# Minibinder interface with a DUF192 protein

The target is the DUF192 domain-containing protein from Egibacter rhizosphaerae.

Target sequence: MGYDTGTKRASRQGSDREEGSAVRLLVNGEAVAEVEIADTAWSRLRGALGKQPLAGALLLDPCRSVHSVGLRAPLDVAFCDRDLRVLRTVRLRPWRMTRVVRESRVVVEAEPGSFDRWGVRPSSLLGIDT

Starting binder: QEDEEYYDFNDAKSLERFLEDIAEIAPSISPEEYRELLELLKKLLKNPNDKKRLLKILKKIFKRFEDFFFVR

Modelled complex:
Amino acid sequence: MGYDTGTKRASRQGSDREEGSAVRLLVNGEAVAEVEIADTAWSRLRGALGKQPLAGALLLDPCRSVHSVGLRAPLDVAFCDRDLRVLRTVRLRPWRMTRVVRESRVVVEAEPGSFDRWGVRPSSLLGIDT
Amino acid sequence: QEDEEYYDFNDAKSLERFLEDIAEIAPSISPEEYRELLELLKKLLKNPNDKKRLLKILKKIFKRFEDFFFVR
């Protein structure tokens, strides 16, 4: 238990630390990026603040409204239902806040243009590969 | 293009609408608190040097009303 998998030697790929266990975002079953999970009140409130440019995706759970207060660049934003199906996407400019999207359960944020590259659109099915 | 349903915190009218919407869902805000908060935010919005203070106040509002924004 206290013997993490990384301590078995440098058997891990790359430079990831033990806490840096990568969680991957899936789009229609295909891994497209690392994703950081924001599932505490603090992490959801902070959002992408201080993190831009994002290396991958940020997933806020639960979340029905997002803000960009204090951000310096826009975000690609996807509102998802509880099954991680994309309900809608928006490009959120700095110093904005969306209204509540009632059916949303989870929000995914990424650098602008990421959703085009990953194929994220309404009806896309997202997933998490732990 | 279809970015309706936004609050724009660079715009005083939009900021006022945001606070009105908050007051409708959180009747615990007294009329005096609402007016004072609105006038403070409008003042901070007019002065670019006050963006840091505006950020702090908005974050406090988001935290106080997180159940409205982050509902299970």
């Amino acid at each position: 238990m206290g013997y993490d998998t990384g301590t078995k030697r440098a058997s891990r790929q790359g430079s990831d630390r033990e806490e840096g266990s990568a969680v991957r975002l899936l789009v229609n079953g295909e891994a497209v990026a690392e994703v950081e999970i924001a599932d505490t009140a603090w992490s959801r409130l902070r959002g992408a603040l201080g993190k831009q440019p994002l290396a991958g995706a940020l997933l806020l759970d639960p979340c029905r409204s997002v803000h960009s207060v204090g951000l310096r660049a826009p975000l690609d934003v996807a509102f998802c239902d509880r099954d991680l199906r994309v309900l809608r996407t928006v490009r959120l400019r700095p110093w904005r806040m969306t209204r509540v999207v009632r059916e949303s359960r989870v929000v995914v944020e990424a650098e602008p243009g990421s959703f085009d590259r990953w194929g994220v659109r309404p009806s896309s099915l997202l997933g998490i590969d732990t | 293009q279809e970015d309706e349903e936004y609050y724009d915190f660079n715009d005083a009218k939009s900021l006022e609408r945001f606070l009105e919407d908050i007051a409708e869902i959180a009747p615990s805000i007294s009329p005096e608190e609402y007016r004072e908060l609105l006038e403070l935010l409008k003042k901070l919005l007019k002065n670019p040097n006050d963006k840091k203070r505006l950020l702090k106040i908005l974050k406090k509002i988001f935290k106080r009303f997180e159940d409205f924004f982050f509902v299970r």

All structures here are modelled, and every outcome comes from comparing predicted complexes rather than from measurement.

## The binder's helices at the target's Trp95 and Val69

The first step changes the binder's Asn10 to Phe and Leu55 to Val. Asn10, in a loop, grazes the target's Pro94, Trp95 and Arg96, while Leu55, in helix 3, rests against Val69 and Trp95. Predicted affinity is about level, so the starting binder remains the best design so far. Both new residues touch Trp95, and the pose shifts. Contacts gained at the binder's C-terminus may offset the one lost between position 55 and the target's Val69.

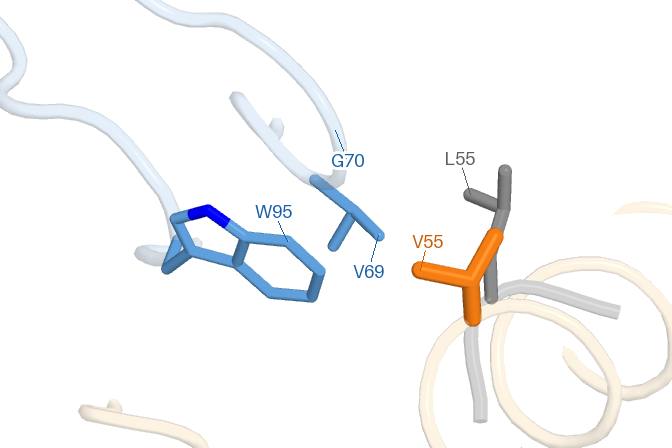
Leu55 to Val beside the target's Val69, Gly70 and Trp95, with the old side chain gray, the new one orange and target residues blue. These views use one predicted model apiece and draw its polar contacts as dashes; a bond that most other predictions lack is treated as absent in the text.

Next come Asp21 to Asn and Leu55 to Trp. The binder's Asp21, in helix 1, forms a salt bridge with the target's Arg99, and Leu55 lies against Val69 and Trp95. This binder is predicted to underperform the best design so far and is dropped. It cannot be placed reliably, so either the lost charge or the bulky indole could be responsible.

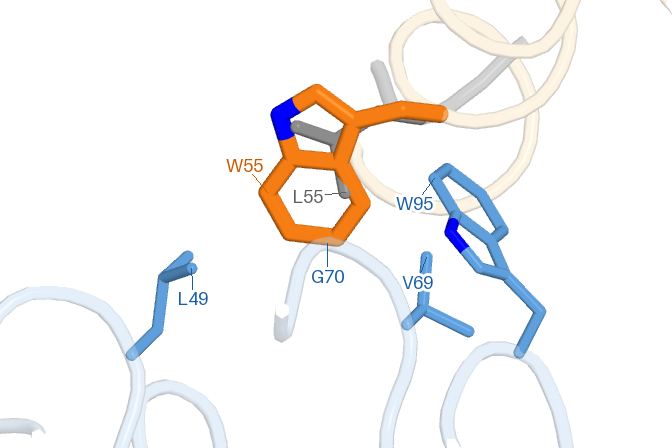
Leu55 to Trp, with the target's Leu49, Val69, Gly70 and Trp95.

Step 3 changes Phe18 to Tyr and Leu58 to Phe. In the binder, Phe18 of helix 1 brushes the target's Met97, and Leu58 of helix 3 meets Val69 and Trp95. The predicted effect on binding is strongly unfavorable, and neither substitution is kept. No dependable pose emerges. Both side chains grow, which may crowd the interface or the binder's own core.

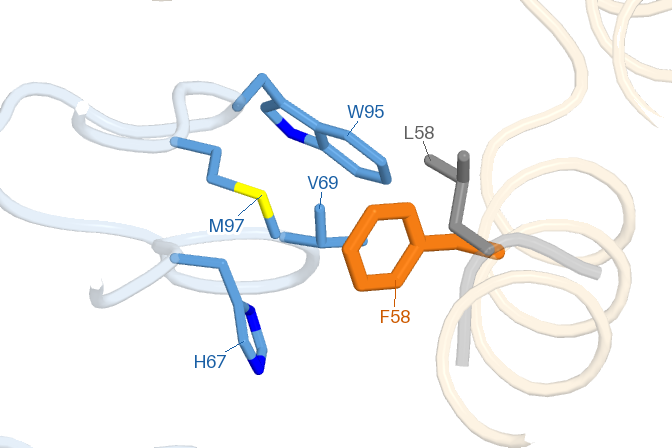
Leu58 to Phe, with the target's His67, Val69, Trp95 and Met97.

## The binder's C-terminal aromatics and strand region

Step 4 changes Phe69 to Gln and Phe70 to Ala at the end of the binder's helix 3. Phe69 leans on the target's Met97, and Phe70 lightly touches Arg44, Leu45, Pro62, Cys63 and Ser65. The variant shows a large loss in predicted affinity and is discarded. Its placement is uncertain, but removing both rings plausibly takes away too much hydrophobic surface.

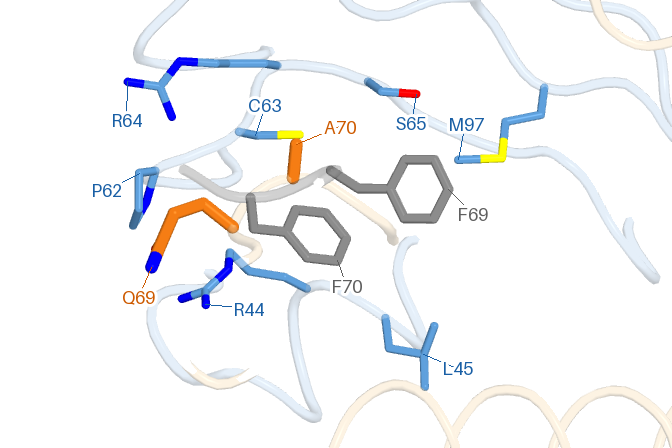
Phe69 to Gln and Phe70 to Ala, with the target's Arg44, Leu45, Pro62, Cys63, Arg64, Ser65 and Met97.

Step 5 tries Phe69 to Leu and Phe70 to Gly, replacing the same binder rings at the target's Met97 and around Leu45. This binder is expected to fall short of the best design so far and is also set aside. Again the pose is unresolved. Leucine's retained hydrophobicity might explain the smaller loss, though position 70 differs too.

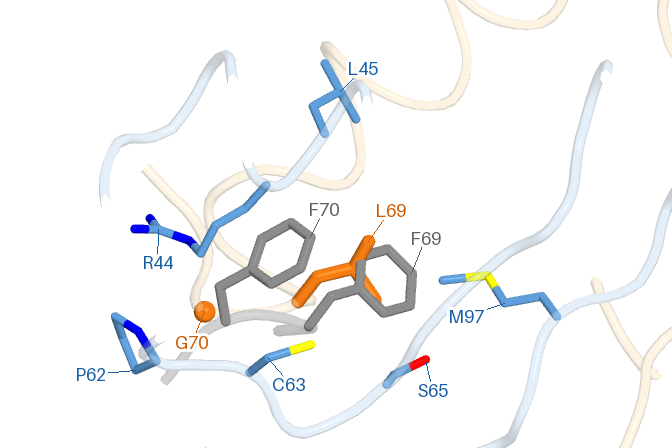
Phe69 to Leu and Phe70 to Gly laid onto the earlier design's pose, with the target's Arg44, Leu45, Pro62, Cys63, Ser65 and Met97.

Step 6 pairs Glu2 to His with Asp21 to Glu. The binder's Glu2 has no steady partner, whereas Asp21 pairs with the target's Arg99. The computed effect is unfavorable, so the pair is not kept. His2 stays free, Glu21 retains the salt bridge, and the binder's Tyr7 gains a hydrogen bond to Arg99. These contacts do not explain the loss.

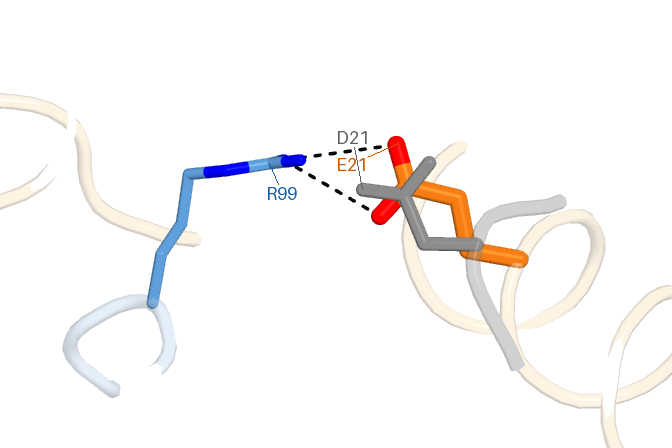
Asp21 to Glu, with the target's Arg99.

Step 7 changes Tyr7 to Trp and Phe69 to Met. Tyr7, in the binder's strand, pairs its backbone with the target's Met97 and lies against Met97 and Arg99. Phe69 also touches Met97. Predicted affinity falls sharply, and the variant is dropped. With no trustworthy pose, one can only suspect that altering both neighbors of Met97 spoils the fit around it.

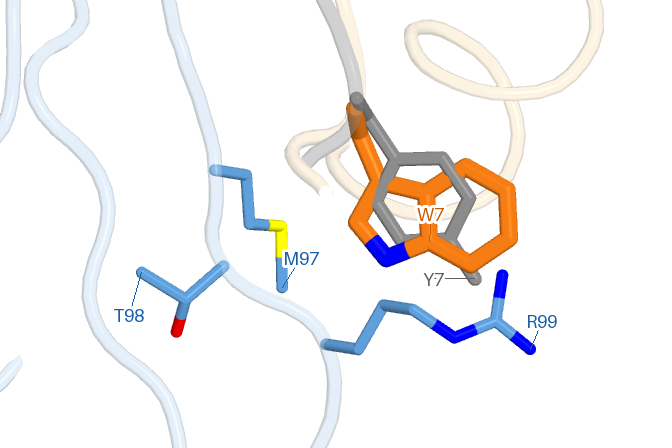
Tyr7 to Trp, with the target's Met97, Thr98 and Arg99.

Step 8 makes Phe9 to Trp and Arg72 to Met. The binder's Phe9, just past the strand, nestles among the target's Val69, Trp95, Arg96 and Met97 and forms a backbone hydrogen bond with Trp95. Arg72 has no lasting contact. This binder is predicted to do far worse than the best design so far and is not retained. Its pose is uncertain, but an oversized ring at position 9 is the likelier cause.

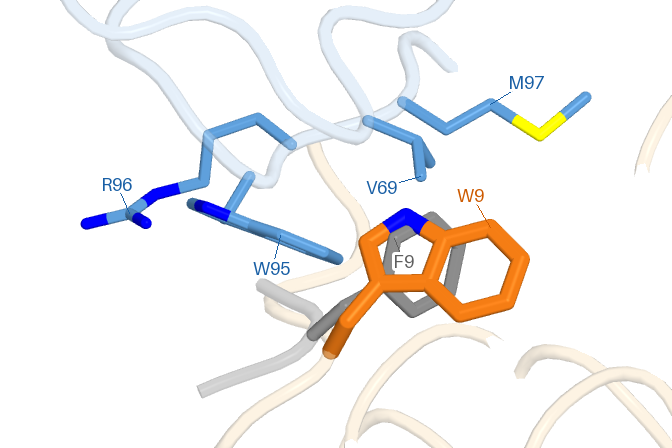
Phe9 to Trp, with the target's Val69, Trp95, Arg96 and Met97.

## The target's Trp95 patch and Arg64 loop

Step 9 changes the binder's Glu2 to Asn and Leu55 to Glu. Glu2 is unengaged, and Leu55 sits against the target's Val69 and Trp95. The predicted effect is strongly favorable, and this becomes the best design so far. Asn2 remains free. Glu55 keeps both of leucine's partners and adds the target's Gly70, while the binder's Lys59 now reaches Val69. Glutamate may suit a partly exposed position, where its methylenes can pack while its charge stays in water, perhaps steadying Lys59 one helical turn away.

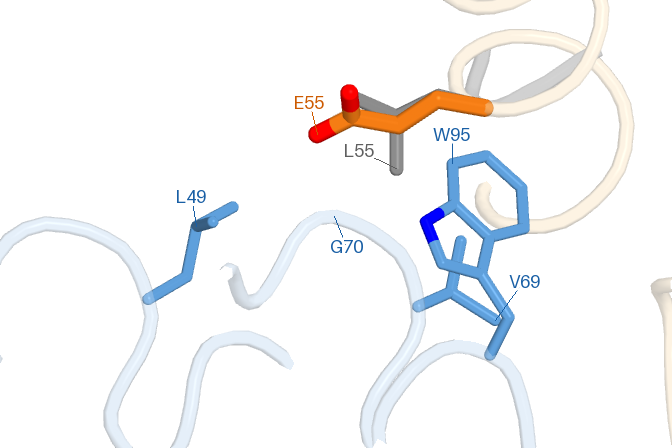
Leu55 to Glu, with the target's Leu49, Val69, Gly70 and Trp95.

Step 10 introduces Glu4 to Ala and Val71 to Pro in the binder's terminal loops. Glu4 has a backbone hydrogen bond to the target's Arg99, and Val71 touches Pro62. The variant suffers a large loss in predicted affinity and is dropped. Ala4 only skims Arg99, Pro71 meets Arg64, and the binder's Phe70 loses its backbone bond to Arg64. Weaker anchoring at either end could account for the result.

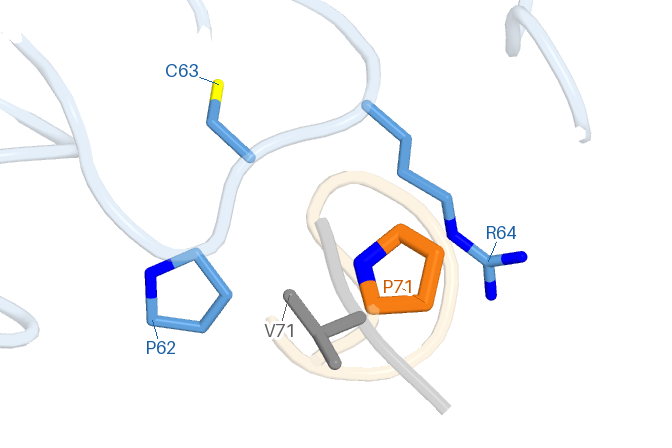
Val71 to Pro, with the target's Pro62, Cys63 and Arg64.

Step 11 changes the binder's Phe9 to Leu and Phe68 to Tyr. Phe9 sits among the target's Val69, Trp95, Arg96 and Met97, and Phe68 grazes Val100. This binder is expected to trail the best design so far by a wide margin and is discarded. Tyr68 still grazes Val100, but Leu9 no longer reaches Val69 or Met97, and Phe70 loses its backbone bond to the target's Arg64. Together with step 8, this suggests that phenylalanine is the size the site accommodates, although neither step isolates it.

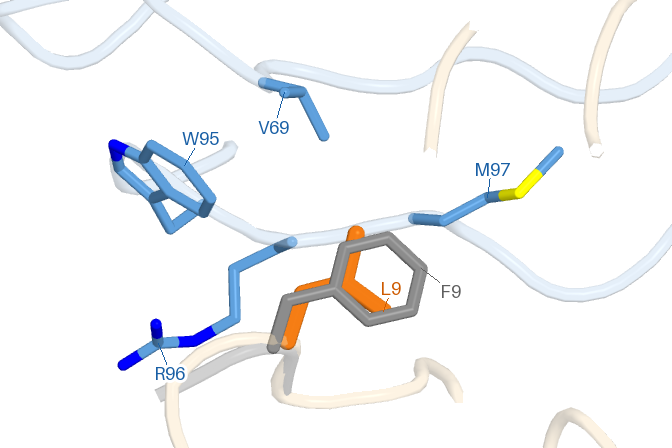
Phe9 to Leu, with the target's Val69, Trp95, Arg96 and Met97.

## The binder's N-terminal loop and strand

Step 12 makes Asp3 to Asn and Glu5 to Ile. The binder's Asp3 has no regular partner, while Glu5 forms a salt bridge with the target's Arg88 and a backbone bond with Arg99. The computed effect is roughly neutral, and the best design so far stands. Asn3 brushes Val90, Ile5 brushes Arg99, and the binder's C-terminal contacts rearrange. The salt bridge thus appears dispensable.

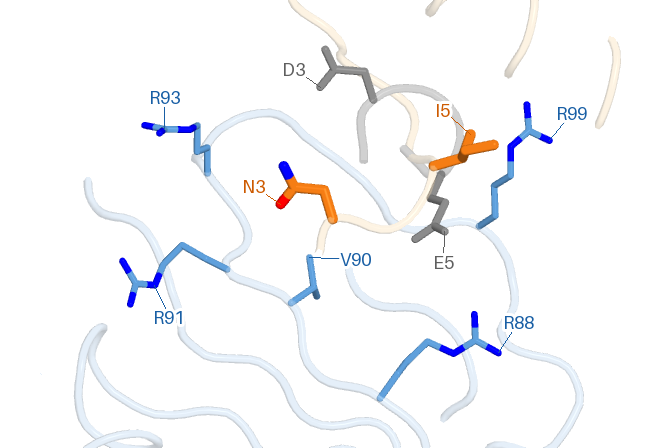
Glu5 to Ile and Asp3 to Asn, with the target's Arg88, Val90, Arg91, Arg93 and Arg99.

Step 13 changes the binder's Glu5 to Phe and Tyr6 to Val. Glu5 engages the target's Arg88 and Arg99, and Tyr6 covers Val90, Leu92 and Thr98. Predicted affinity rises, making this the best design so far. Phe5 keeps the backbone bond to Arg99 and settles among Phe79, Arg88, Val90, Thr98, Arg99 and Val101, while Val6 touches Leu92 and Arg96. The binder's Phe68 and Phe69 also gain contacts, and Phe69 takes over the backbone bond to the target's Arg64. A flat ring probably fills this patch as isoleucine does not, and the smaller Val6 may make room, so the credit belongs to the pair.

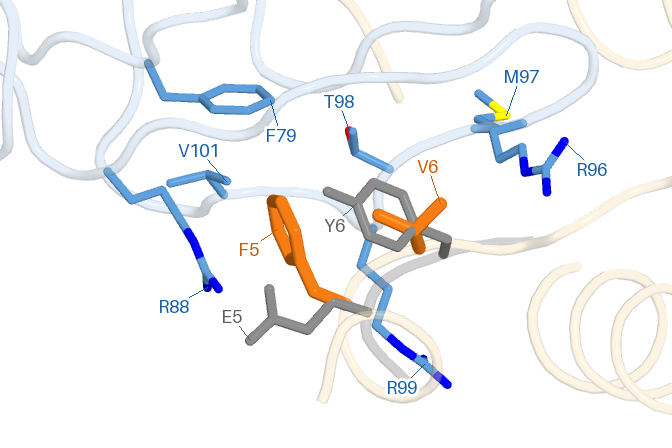
Glu5 to Phe and Tyr6 to Val, with the target's Phe79, Arg88, Arg96, Met97, Thr98, Arg99 and Val101.

Step 14 tries Asn2 to Glu and Asp8 to Asn. The binder's Asn2 is free, and Asp8, in the strand, forms a salt bridge with the target's Arg96. This binder is predicted to roughly match the best design so far, which stays in place. Asn8 hydrogen-bonds to Arg96 and Glu2 takes up the salt bridge, so one substitution may compensate for the other.

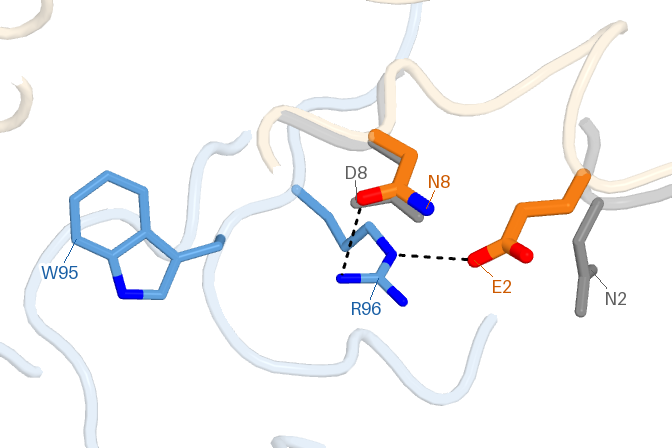
Asp8 to Asn and Asn2 to Glu, with the target's Trp95 and Arg96.

## The binder's helix 3 and tail

Step 15 changes Lys59 to Met and Phe62 to Ser in the binder's helix 3. Lys59 touches the target's Val69, and Phe62 spans Leu45, His67, Val69 and Met97. The predicted effect is strongly unfavorable, and neither is kept. The pose shifts, with Met59 meeting the target's Trp42 and Ser62 retaining only Leu45. The binder's Phe9, Lys51 and Glu55 also lose contacts, suggesting that the helix has lost its seat.

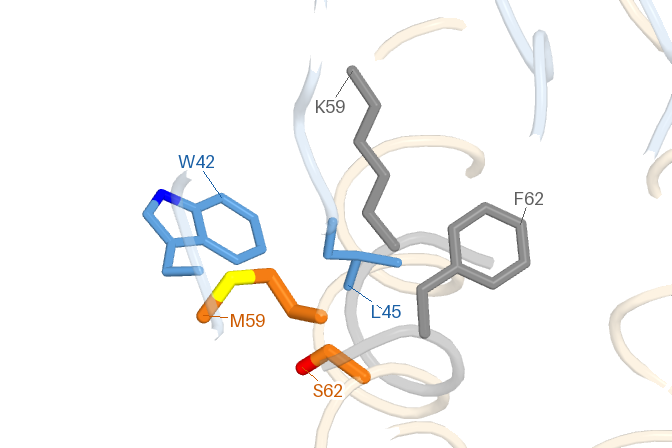
Lys59 to Met and Phe62 to Ser, with the old binder laid onto the new pose and the target's Trp42 and Leu45 drawn.

Step 16 combines Asn2 to Glu with Val71 to Ile. The binder's Asn2 has no stable contact, and Val71 has a backbone hydrogen bond to the target's Arg64. Predicted affinity is about unchanged, so the variant is not adopted. Glu2 stays free, Ile71 meets Met97, and the backbone pairing with Arg64 passes from the binder's Phe69 to Phe70. The tail seems to allow alternative arrangements. The tolerance of Glu2 also points to Glu55 as the likelier source of the gain in step 9.

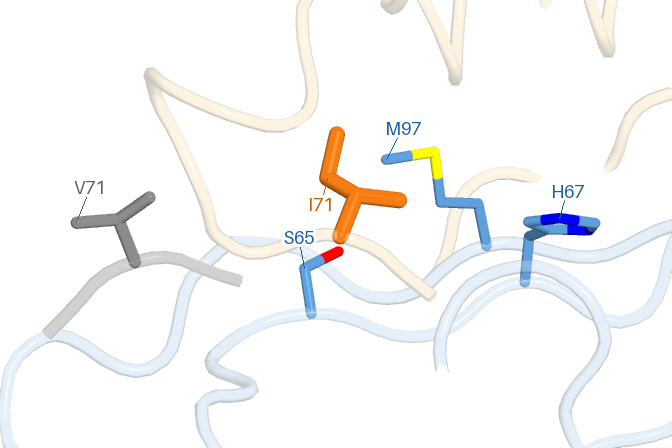
Val71 to Ile, with the old binder laid onto the new pose and the target's Ser65, His67 and Met97 drawn.

Step 17 changes the binder's Glu4 to Lys and Phe62 to Tyr. Glu4 bonds through the backbone to the target's Arg99, and Phe62 contacts Leu45, His67, Val69 and Met97. This binder is predicted to underperform the best design so far by a large margin and is dropped. Lys4 only skims Arg99 and Tyr62 keeps just Leu45, while helix 3 gains contacts with the target's Trp42 and loses some with Trp95. The added hydroxyl may not fit the site, and a positive charge near Arg99 may also hurt.

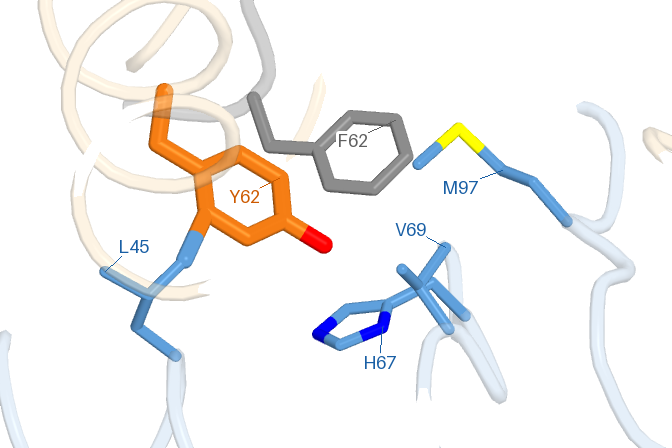
Phe62 to Tyr, with the target's Leu45, His67, Val69 and Met97.

## What the predictions favor

The best design overall comes from step 13 and carries Glu2 to Asn, Glu5 to Phe, Tyr6 to Val and Leu55 to Glu. Its interface is modelled with confidence, and it is predicted to bind far better than the starting binder.

Final binder: QNDEFVYDFNDAKSLERFLEDIAEIAPSISPEEYRELLELLKKLLKNPNDKKRLEKILKKIFKRFEDFFFVR

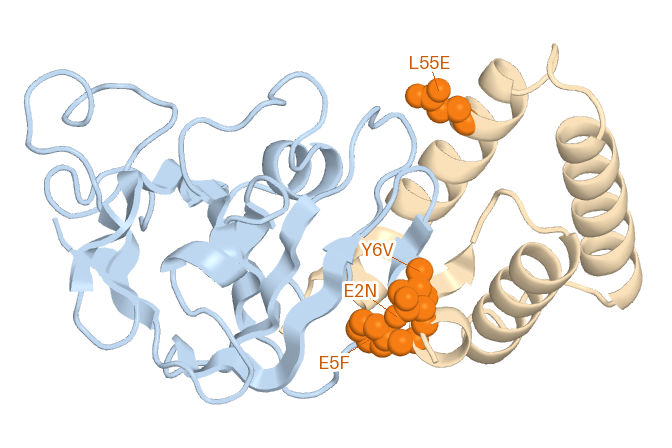
The whole final complex, with the target pale blue, the binder pale orange and side chains that differ from the start as orange spheres.

The predictions favor backbone pairing of binder positions 5, 7 and 9 with the target's Arg99, Met97 and Trp95. Along that stretch, they favor Phe5 with a small neighbor at 6 for the target's Phe79 and Val90 patch, Tyr7 beside Met97, and Phe9 between Val69 and Met97. In the binder's helix 3, they favor Glu55 and Leu58 against the target's Val69 and Trp95, Phe62 among Leu45, His67, Val69 and Met97, and aromatic rings at 69 and 70. Acidic binder residues complement the target's Arg96 and Arg99, while positions 2 and 3 appear permissive.

Because every substitution is tested in a pair, the cautions are inferences. The predictions argue against resizing the binder's Phe9, adding bulk at 7, 55 or 58, making position 62 polar, removing the rings at 69 and 70, replacing Glu4 with Ala or Lys, and placing proline at 71.